Student: The target is arsenate reductase from Weeksellaceae: MIKVLHNDTCSKSRAILEYLDENGVQFEILDIIKNPLSEVELKTILKKLGKTAKEIVRYFDPEYSTKYKYSEQTEEEVFDVILHNPQLMQRPILVKGNLAMVCRPVENVRFFID
The starting antibody Fv is: VH: QVQLQESGPGLVKPSETLSLTCTVSGFSIKDAEWHWVRQAPGKGLEWLGVIFGNGFTHYNTPFTSRLTISVDTSKNQFSLKLSSVTAADTAVYYCARLDGTSLDHWGQGTLVTVSS VL: EIVLTQSPDFQSVTPKEKVTITCRASQSVSNYLHWYQQKPDQSPKLLIKHATTLLSGIPSRFSGSGSGTDFTLTINSLEAEDAATYYCQQNYSRYDTFGQGTKLEIK

A model of the two together, with the target as the first chain:
Amino acid sequence: MIKVLHNDTCSKSRAILEYLDENGVQFEILDIIKNPLSEVELKTILKKLGKTAKEIVRYFDPEYSTKYKYSEQTEEEVFDVILHNPQLMQRPILVKGNLAMVCRPVENVRFFID
Amino acid sequence: QVQLQESGPGLVKPSETLSLTCTVSGFSIKDAEWHWVRQAPGKGLEWLGVIFGNGFTHYNTPFTSRLTISVDTSKNQFSLKLSSVTAADTAVYYCARLDGTSLDHWGQGTLVTVSS
Amino acid sequence: EIVLTQSPDFQSVTPKEKVTITCRASQSVSNYLHWYQQKPDQSPKLLIKHATTLLSGIPSRFSGSGSGTDFTLTINSLEAEDAATYYCQQNYSRYDTFGQGTKLEIK
């Protein structure tokens, strides 16, 4: 079962969903704004991505950059920012078993099908 | 601006391992997907495989037993090893980055000749 | 494996003429079809992505059309600098594949 972590306002998710439908793949959509990740879930996703919180925060988003751009943040601080501000996490993220990827570009969805 | 540069030996003996490195500048290797493509003399392009910044790889079917692609994030490099080479592996080898939806950043290519 | 078949393999053309190159996929690739130009001793250069989108800096005489299985690259008024080999490429499947190439020469 593929999980697609996204924010409902993103039109680019349509291409991913079309691809999955065209290939007969079952998937579940998780809106990370309406259903924010728990601390345990966020840690699990970072481990599957092989990335740090600093690497998946939307660094250039004005909501983040206005407040934090000119000071160094620890990994723990950025993790906490994402935990409490899920809109600052990069998306969409695809998850299947132990594999996760930030789906940029959309073509990366092809690596989640068998 | 992003630049990719292939490096490695231009001559490899049959049955040995072909080893190439692509050095990336102007972009963090962790933030993209990195490809190897080759072109035998007078022939078309052949996709070999991809590596992601997290180390995930996917190889073209003919190469799954011989090909290893790896990434070294500390050096901002990714590499290719192709074992048990024959004359059929003589080609220009390109490293490339997927940007957006297609391969739009290519290295200059390096010719590797497999010969006794 | 998705096979891409280009037509023609080779064409000798006169400057200012319209050139059409086709690419046929063995199964649908939606719009995940891209066109590259390769000049002698150079790496490939992306011209068109997603069948129809011209990259910045590419002359407007180049255009692409098609979806699914049948795709066309058009050069509306050929210039001498357009002599090259052209490749289509798909990244719809798990394995990238390229067409065999179409070589254009100037008469």
């Amino acid at each position: 079962m593929i999980k697609v972590l996204h924010n409902d306002t993103c039109s680019k998710s349509r291409a991913i969903l079309e691809y999955l439908d065209e290939n007969g793949v079952q998937f579940e959509i998780l809106d990370i704004i309406k259903n924010p990740l728990s601390e345990v879930e966020l840690k699990t996703i970072l481990k599957k991505l092989g990335k740090t919180a600093k690497e998946i925060v939307r660094y250039f988003d004005p909501e983040y950059s206005t407040k934090y751009k000119y000071s160094e943040q620890t990994e723990e601080e950025v993790f906490d920012v994402i935990l409490h501000n899920p809109q600052l996490m990069q998306r969409p993220i695809l998850v299947k078993g132990n594999l996760a990827m930030v789906c940029r570009p959309v073509e990366n969805v092809r690596f989640f099908i068998d | 601006q992003v630049q990719l540069q292939e490096s490695g030996p231009g001559l490899v003996k049959p049955s040995e391992t072909l080893s190439l490195t692509c050095t990336v500048s102007g972009f963090s290797i962790k933030d993209a997907e990195w490809h190897w493509v080759r072109q035998a003399p007078g022939k078309g392009l052949e996709w070999l495989g991809v590596i992601f910044g997290n180390g995930f790889t996917h190889y073209n079917t003919p190469f799954t037993s011989r090909l290893t692609i790896s990434v070294d994030t500390s050096k901002n490099q990714f590499s290719l090893k192709l074992s048990s080479v024959t004359a059929a592996d003589t080609a220009v080898y390109y490293c490339a980055r997927l940007d957006g939806t297609s391969l739009d950043h290519w290295g200059q290519g390096t010719l590797v000749t497999v010969s006794s | 494996e998705i096979v891409l078949t280009q037509s023609p393999d080779f064409q000798s053309v006169t400057p200012k003429e319209k050139v059409t190159i086709t690419c046929r996929a063995s199964q649908s690739v939606s719009n995940y079809l891209h066109w590259y130009q390769q000049k002698p001793d150079q790496s490939p250069k992306l011209l068109i992505k997603h069948a129809t989108t011209l990259l910045s800096g590419i002359p407007s005489r180049f255009s692409g059309s098609g979806s699914g299985t049948d795709f066309t690259l058009t050069i509306n008024s050929l210039e001498a600098e357009d002599a090259a080999t052209y490749y289509c490429q798909q990244n719809y499947s798990r394995y990238d594949t390229f067409g065999q190439g179409t070589k254009l020469e100037i008469k």

Tutor: None of these binders has been made or tested, so all structures and effects on binding are predictions.

Student: Numbering sequentially along each chain, what does the first trial, VL S30N+N91Q, do?

Tutor: VL S30 has no steady contact, while VL N91 lies against target E107 and R110, its backbone hydrogen-bonding to the latter. The pair is predicted to bind better and becomes the template, the design to build on. VL Q91 keeps the packing without that bond, and VL N30 hydrogen-bonds to target E22, perhaps through its longer reach. VH E33 also gains a hydrogen bond to target N108.

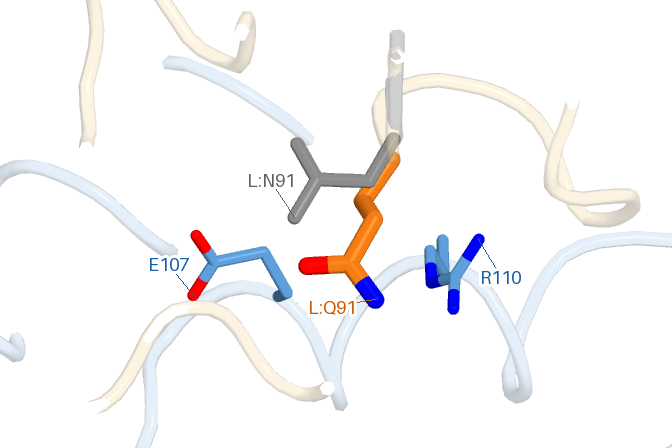
VL N91Q beside target E107 and R110, with the old side chain gray, the new one orange and target residues blue. Only one of the repeated predictions is pictured each time, with dashes for its possible hydrogen bonds; the discussion ignores those that don't recur across predictions.

Student: What about VH F52I + VL Y92L?

Tutor: VH F52 rests on target M101, N108 and F111. VL Y92 meets target Y19 through packing and a backbone hydrogen bond, and also bonds to E22 and N23. Predicted binding is far worse, so the template stays. No reliable complex emerges, but aliphatic side chains may be poor substitutes for one or both rings.

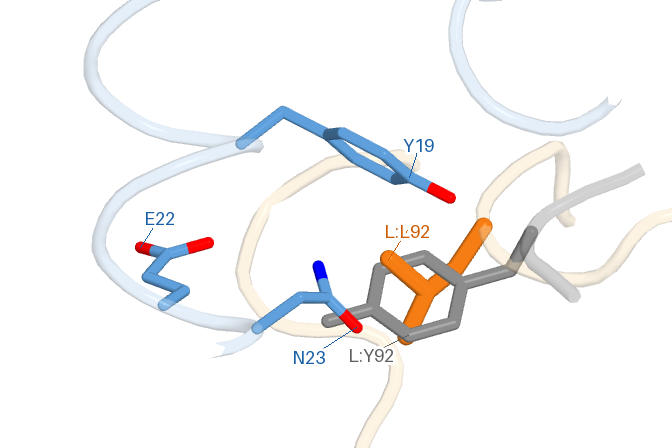
VL Y92L with target Y19, E22 and N23.

Student: And VH E33R+N54D?

Tutor: VH E33 hydrogen-bonds to target N108, and VH N54 to the backbone of target A100. These replacements are predicted to weaken binding greatly, leaving the placement uncertain. Arginine may crowd the site, and aspartate's side chain cannot donate a hydrogen bond to a backbone carbonyl.

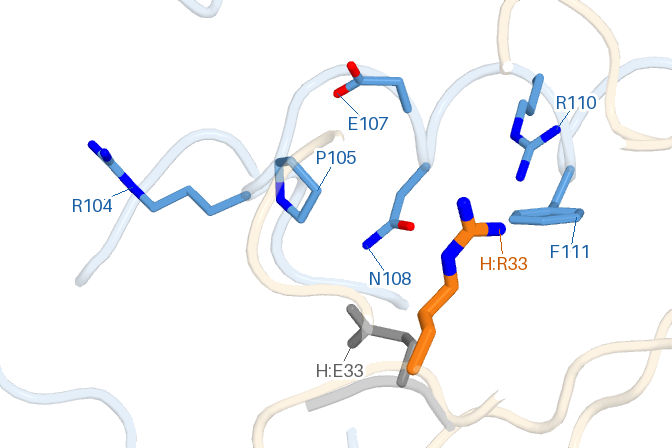
VH E33R laid onto the template's pose, near target R104, N108 and R110.

Student: How does VH D99Y + VL H50N fare?

Tutor: VH D99 touches target P105, and VL H50 hydrogen-bonds to target E107. The variant is predicted to bind much worse. Without a dependable structure, we can only suspect that tyrosine is too bulky or asparagine too short.

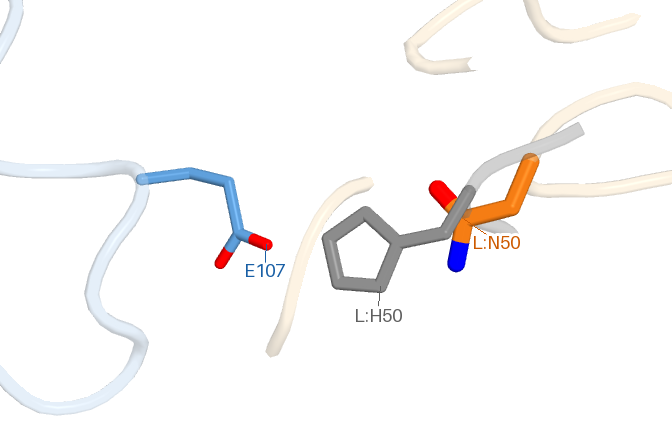
VL H50N with target E107.

Student: What happens with VH E33Q+T101S + VL H34K?

Tutor: VH E33 bonds to target N108, VH T101 sits against target P105, and VL H34 grazes target E107. This set is predicted to strengthen binding and becomes the template. VH Q33 and S101 keep those partners, while VL K34 finds no steady contact. Removing an acid and adding a base may suit the nearby acidic target E107, though the contacts don't settle it.

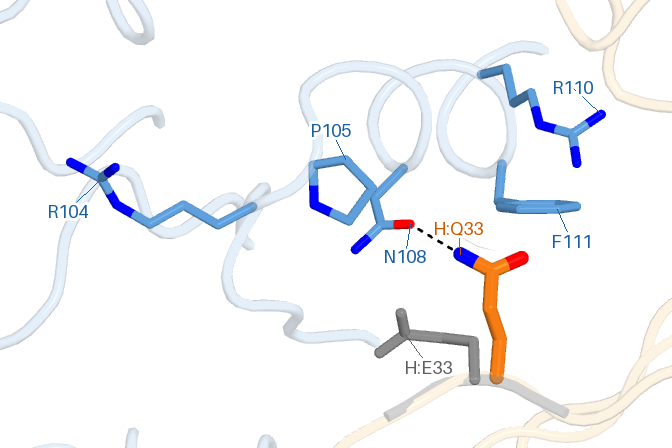
VH E33Q among target R104, P105, N108, R110 and F111.

Student: And VL Q91N+Y92R+S93G?

Tutor: VL Q91 and the backbone of VL S93 engage target R110, and VL Y92 spans target Y19, E22 and N23. The result is predicted to bind worse. VL R92 keeps target Y19 and forms a salt bridge with E22 but loses N23, and VL N30 loses its bond to target E22. The charge pair probably fails to make up for those hydrogen bonds.

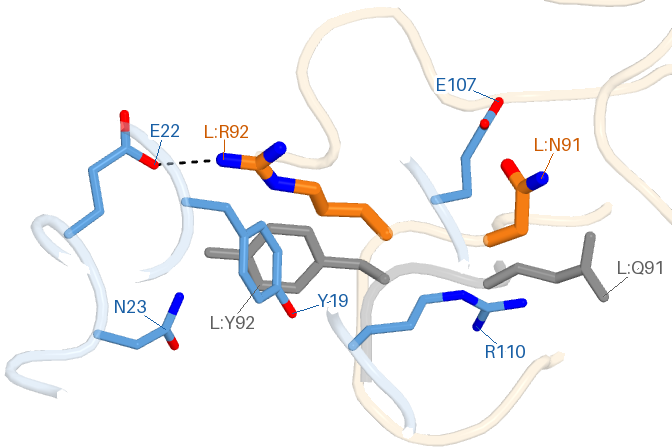
VL Q91N+Y92R with target Y19, E22, N23, E107 and R110.

Student: What does VL N30L+Y32F+Q91M do?

Tutor: VL N30 hydrogen-bonds to target E22, while VL Y32 and Q91 lean on target E107 and R110, respectively. It is predicted to weaken binding. All three new side chains make contact, with VL L30 against target E18, Y19 and E22, but the hydrogen bond is gone. Such a charged surface may prefer polar partners to extra greasy contact.

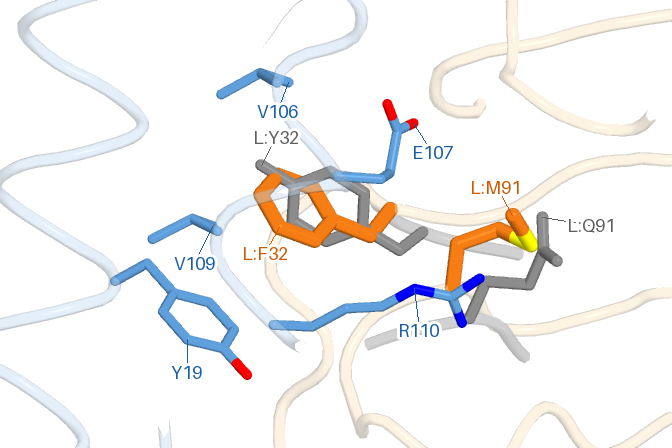
VL Y32F+Q91M with target Y19, V106, E107 and R110.

Student: How about VH H58S+S102G + VL L55Q?

Tutor: Only VH H58 has a steady contact, with target F111. This design is predicted to bind better and is the new template. VH S58 still touches that ring, VL K34 now forms a salt bridge with target E107, and VL Y32 reaches target Y19, although VH N54 loses bonds to the target backbone. The interface may settle differently, but no single replacement can take the credit.

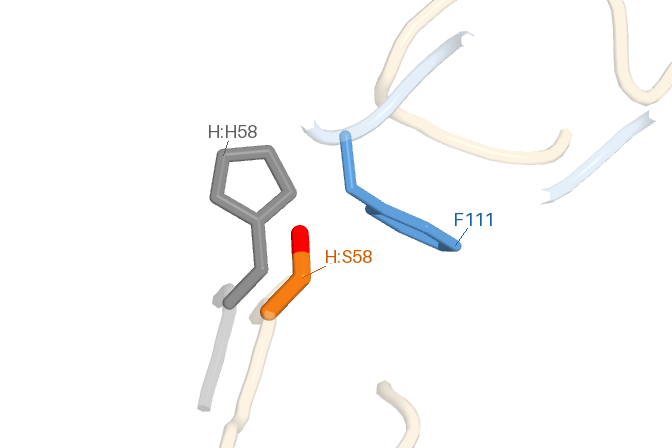
VH H58S beside target F111.

Student: What comes of VH F52P+S101R + VL Y92F?

Tutor: VH F52 covers target M101, N108 and F111, VH S101 skims target P105 and E107, and VL Y92 bonds to target Y19, E22 and N23. Binding is predicted to weaken sharply, with no trustworthy pose. Proline could distort the loop, arginine could crowd it, and phenylalanine lacks tyrosine's hydrogen-bonding hydroxyl.

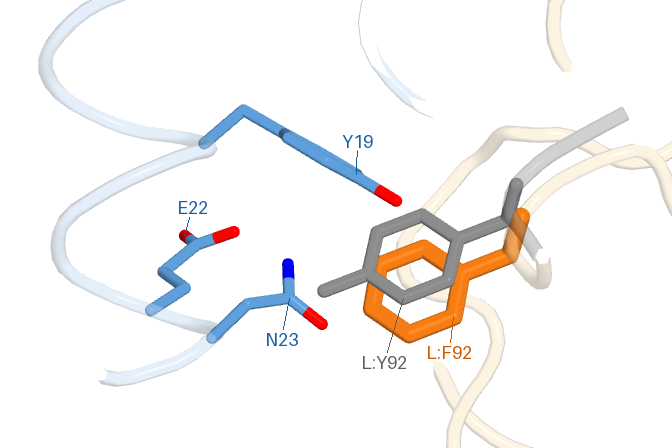
VL Y92F with target Y19, E22 and N23.

Student: And VH S101T + VL Y92K?

Tutor: Again, VH S101 makes only glancing contact, while VL Y92 engages target Y19, E22 and N23. The pair is predicted to bind far worse. VH T101 touches target E107, and VL K92 retains target Y19 but bonds to neither E22 nor N23. That loss is the likelier cause, since earlier templates accommodate VH T101.

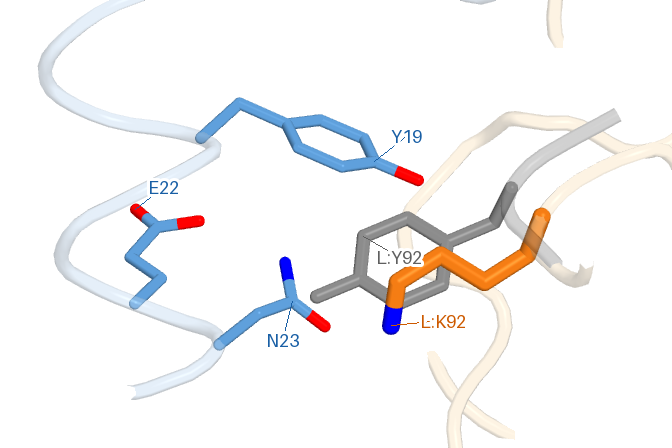
VL Y92K with target Y19, E22 and N23.

Student: What about VH F52V + VL Y92I+S93G?

Tutor: The two rings lie against the patches around target F111 and Y19, and the VL S93 backbone bonds to target R110. This variant is predicted to bind much worse and cannot be placed with confidence. Small branched side chains probably cannot fill the space the rings occupy.

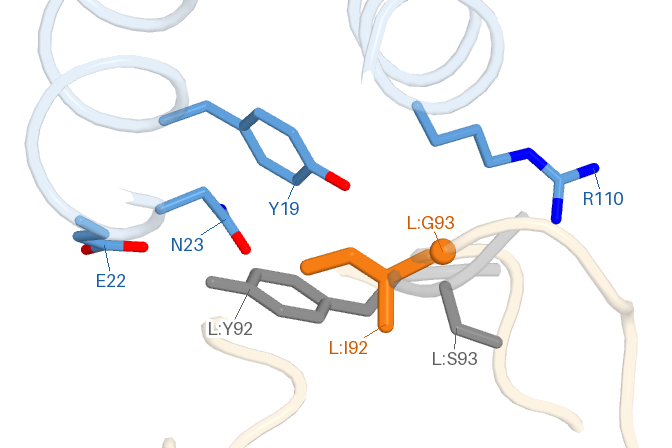
VL Y92I+S93G laid onto the template's pose, with target Y19, E22, N23 and R110.

Student: How does VH A32S+G100D do?

Tutor: VH A32 has no lasting contact, and VH G100 just brushes target P105. The replacements are predicted to strengthen binding and join the template. Contacts at both positions are essentially unchanged, so they don't explain the gain.

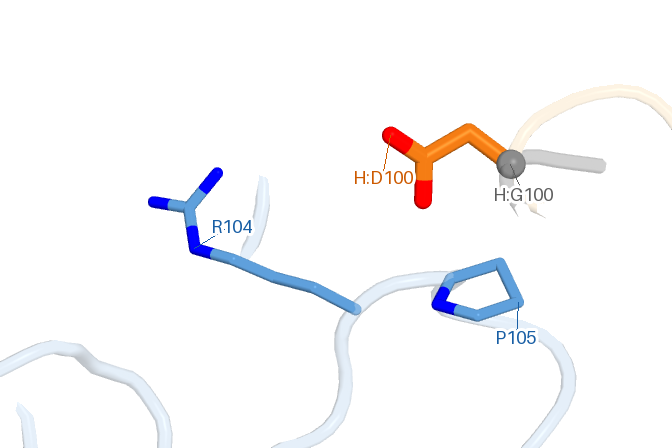
VH G100D near target R104 and P105.

Student: And VH F56V+S58E+D100L?

Tutor: VH F56 nestles against target L99, M101 and F111, VH S58 also meets target F111, and VH D100 grazes target P105. Binding is predicted to be far worse, with no convincing complex. Shrinking the ring and putting a charge beside this hydrophobic patch could both hurt.

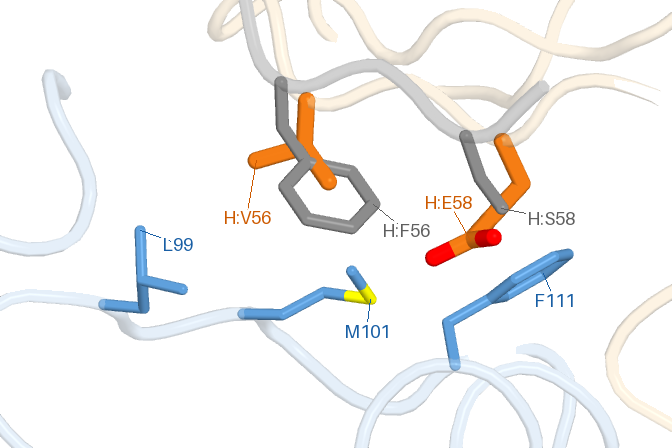
VH F56V+S58E with target L99, M101 and F111.

Student: What does VL S93D+D96E do?

Tutor: Both positions hold target R110, VL S93 through its backbone and VL D96 through a salt bridge. The pair is predicted to weaken binding. Both interactions survive, but VL Q91 loses contact with that arginine, so the longer glutamate or the added charge may disturb the fit.

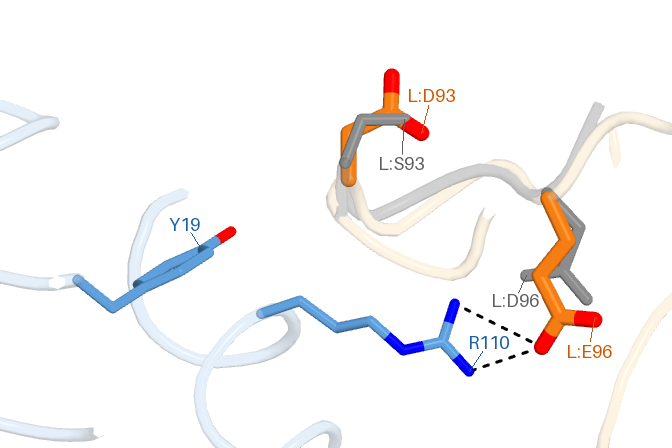
VL S93D+D96E with target Y19 and R110.

Student: How about VH Q33S+L98F+D100L?

Tutor: VH Q33 hydrogen-bonds to target N108, and VH L98 rests on target P105, which VH D100 hardly reaches. This design is predicted to bind worse. VH F98 adds contact with target E107, but VH S33 loses target N108, probably because serine is too short. VL N30 also loses a bond to target E18.

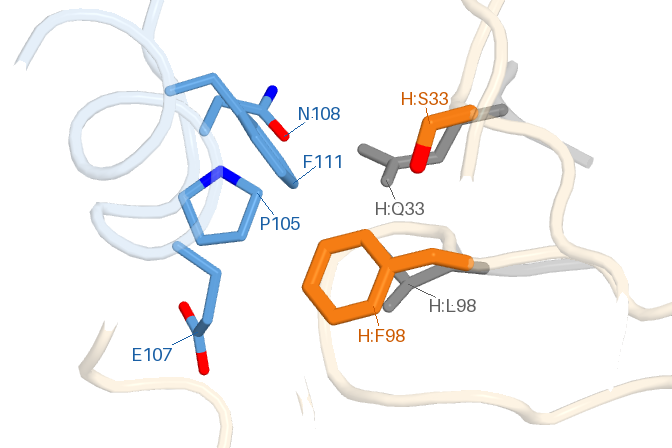
VH Q33S+L98F with target P105, E107, N108 and F111.

Student: And VH Q33R+N54D + VL Q91M?

Tutor: VH Q33 bonds to target N108, VH N54 bonds to the backbone of target L49, and VL Q91 lies along target R110. The set is predicted to weaken binding severely, and its pose is unresolved. VH R33 and D54 also appear together in an earlier large loss, which implicates them without separating their effects.

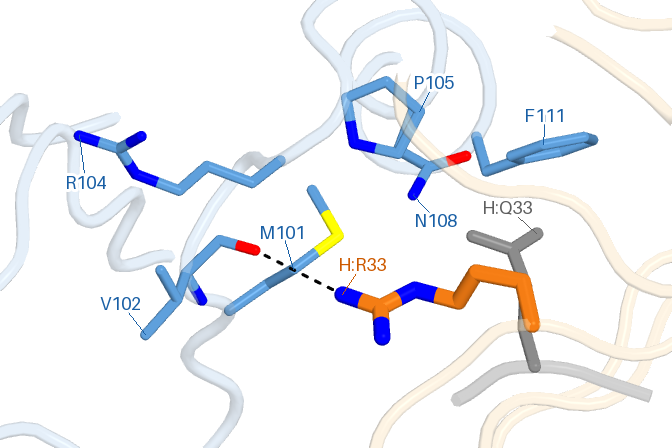
VH Q33R among target M101, R104, P105, N108 and F111.

Student: Which design is best overall, and what does this target want?

Tutor: The current template is predicted to bind far better than the start. It carries VH A32S+E33Q+H58S+G100D+T101S+S102G and VL S30N+H34K+L55Q+N91Q.
Its sequence is: VH: QVQLQESGPGLVKPSETLSLTCTVSGFSIKDSQWHWVRQAPGKGLEWLGVIFGNGFTSYNTPFTSRLTISVDTSKNQFSLKLSSVTAADTAVYYCARLDDSGLDHWGQGTLVTVSS VL: EIVLTQSPDFQSVTPKEKVTITCRASQSVNNYLKWYQQKPDQSPKLLIKHATTLQSGIPSRFSGSGSGTDFTLTINSLEAEDAATYYCQQQYSRYDTFGQGTKLEIK

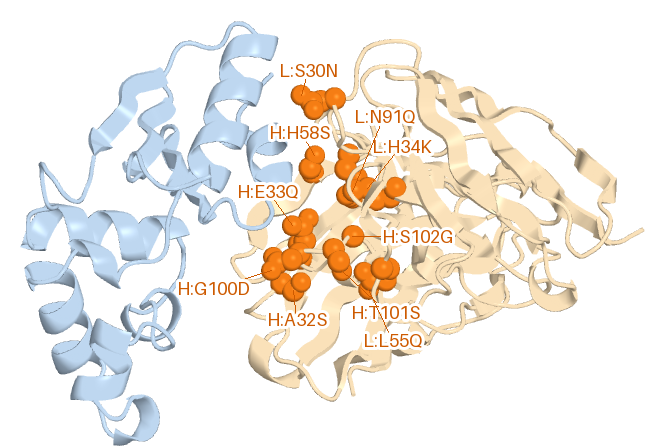
The final complex, with the target pale blue, the binder pale orange and side chains that differ from the start as orange spheres.

Tutor: The predictions favor aromatic rings at VH 52 and 56 over the hydrophobic patch around target M101 and F111, and tyrosine at VL 92 for target Y19, E22 and N23. Around these, they favor polar side chains of suitable length: VH Q33 for target N108, VL N30 for target E18 and E22, VL K34 and H50 for target E107, and VL Q91 and D96 for target R110.

They disfavor replacing those rings, trading hydrogen bonds for greasy contact, and combining arginine at VH 33 with aspartate at VH 54. Because every trial changes several residues, each preference at a single position remains an inference.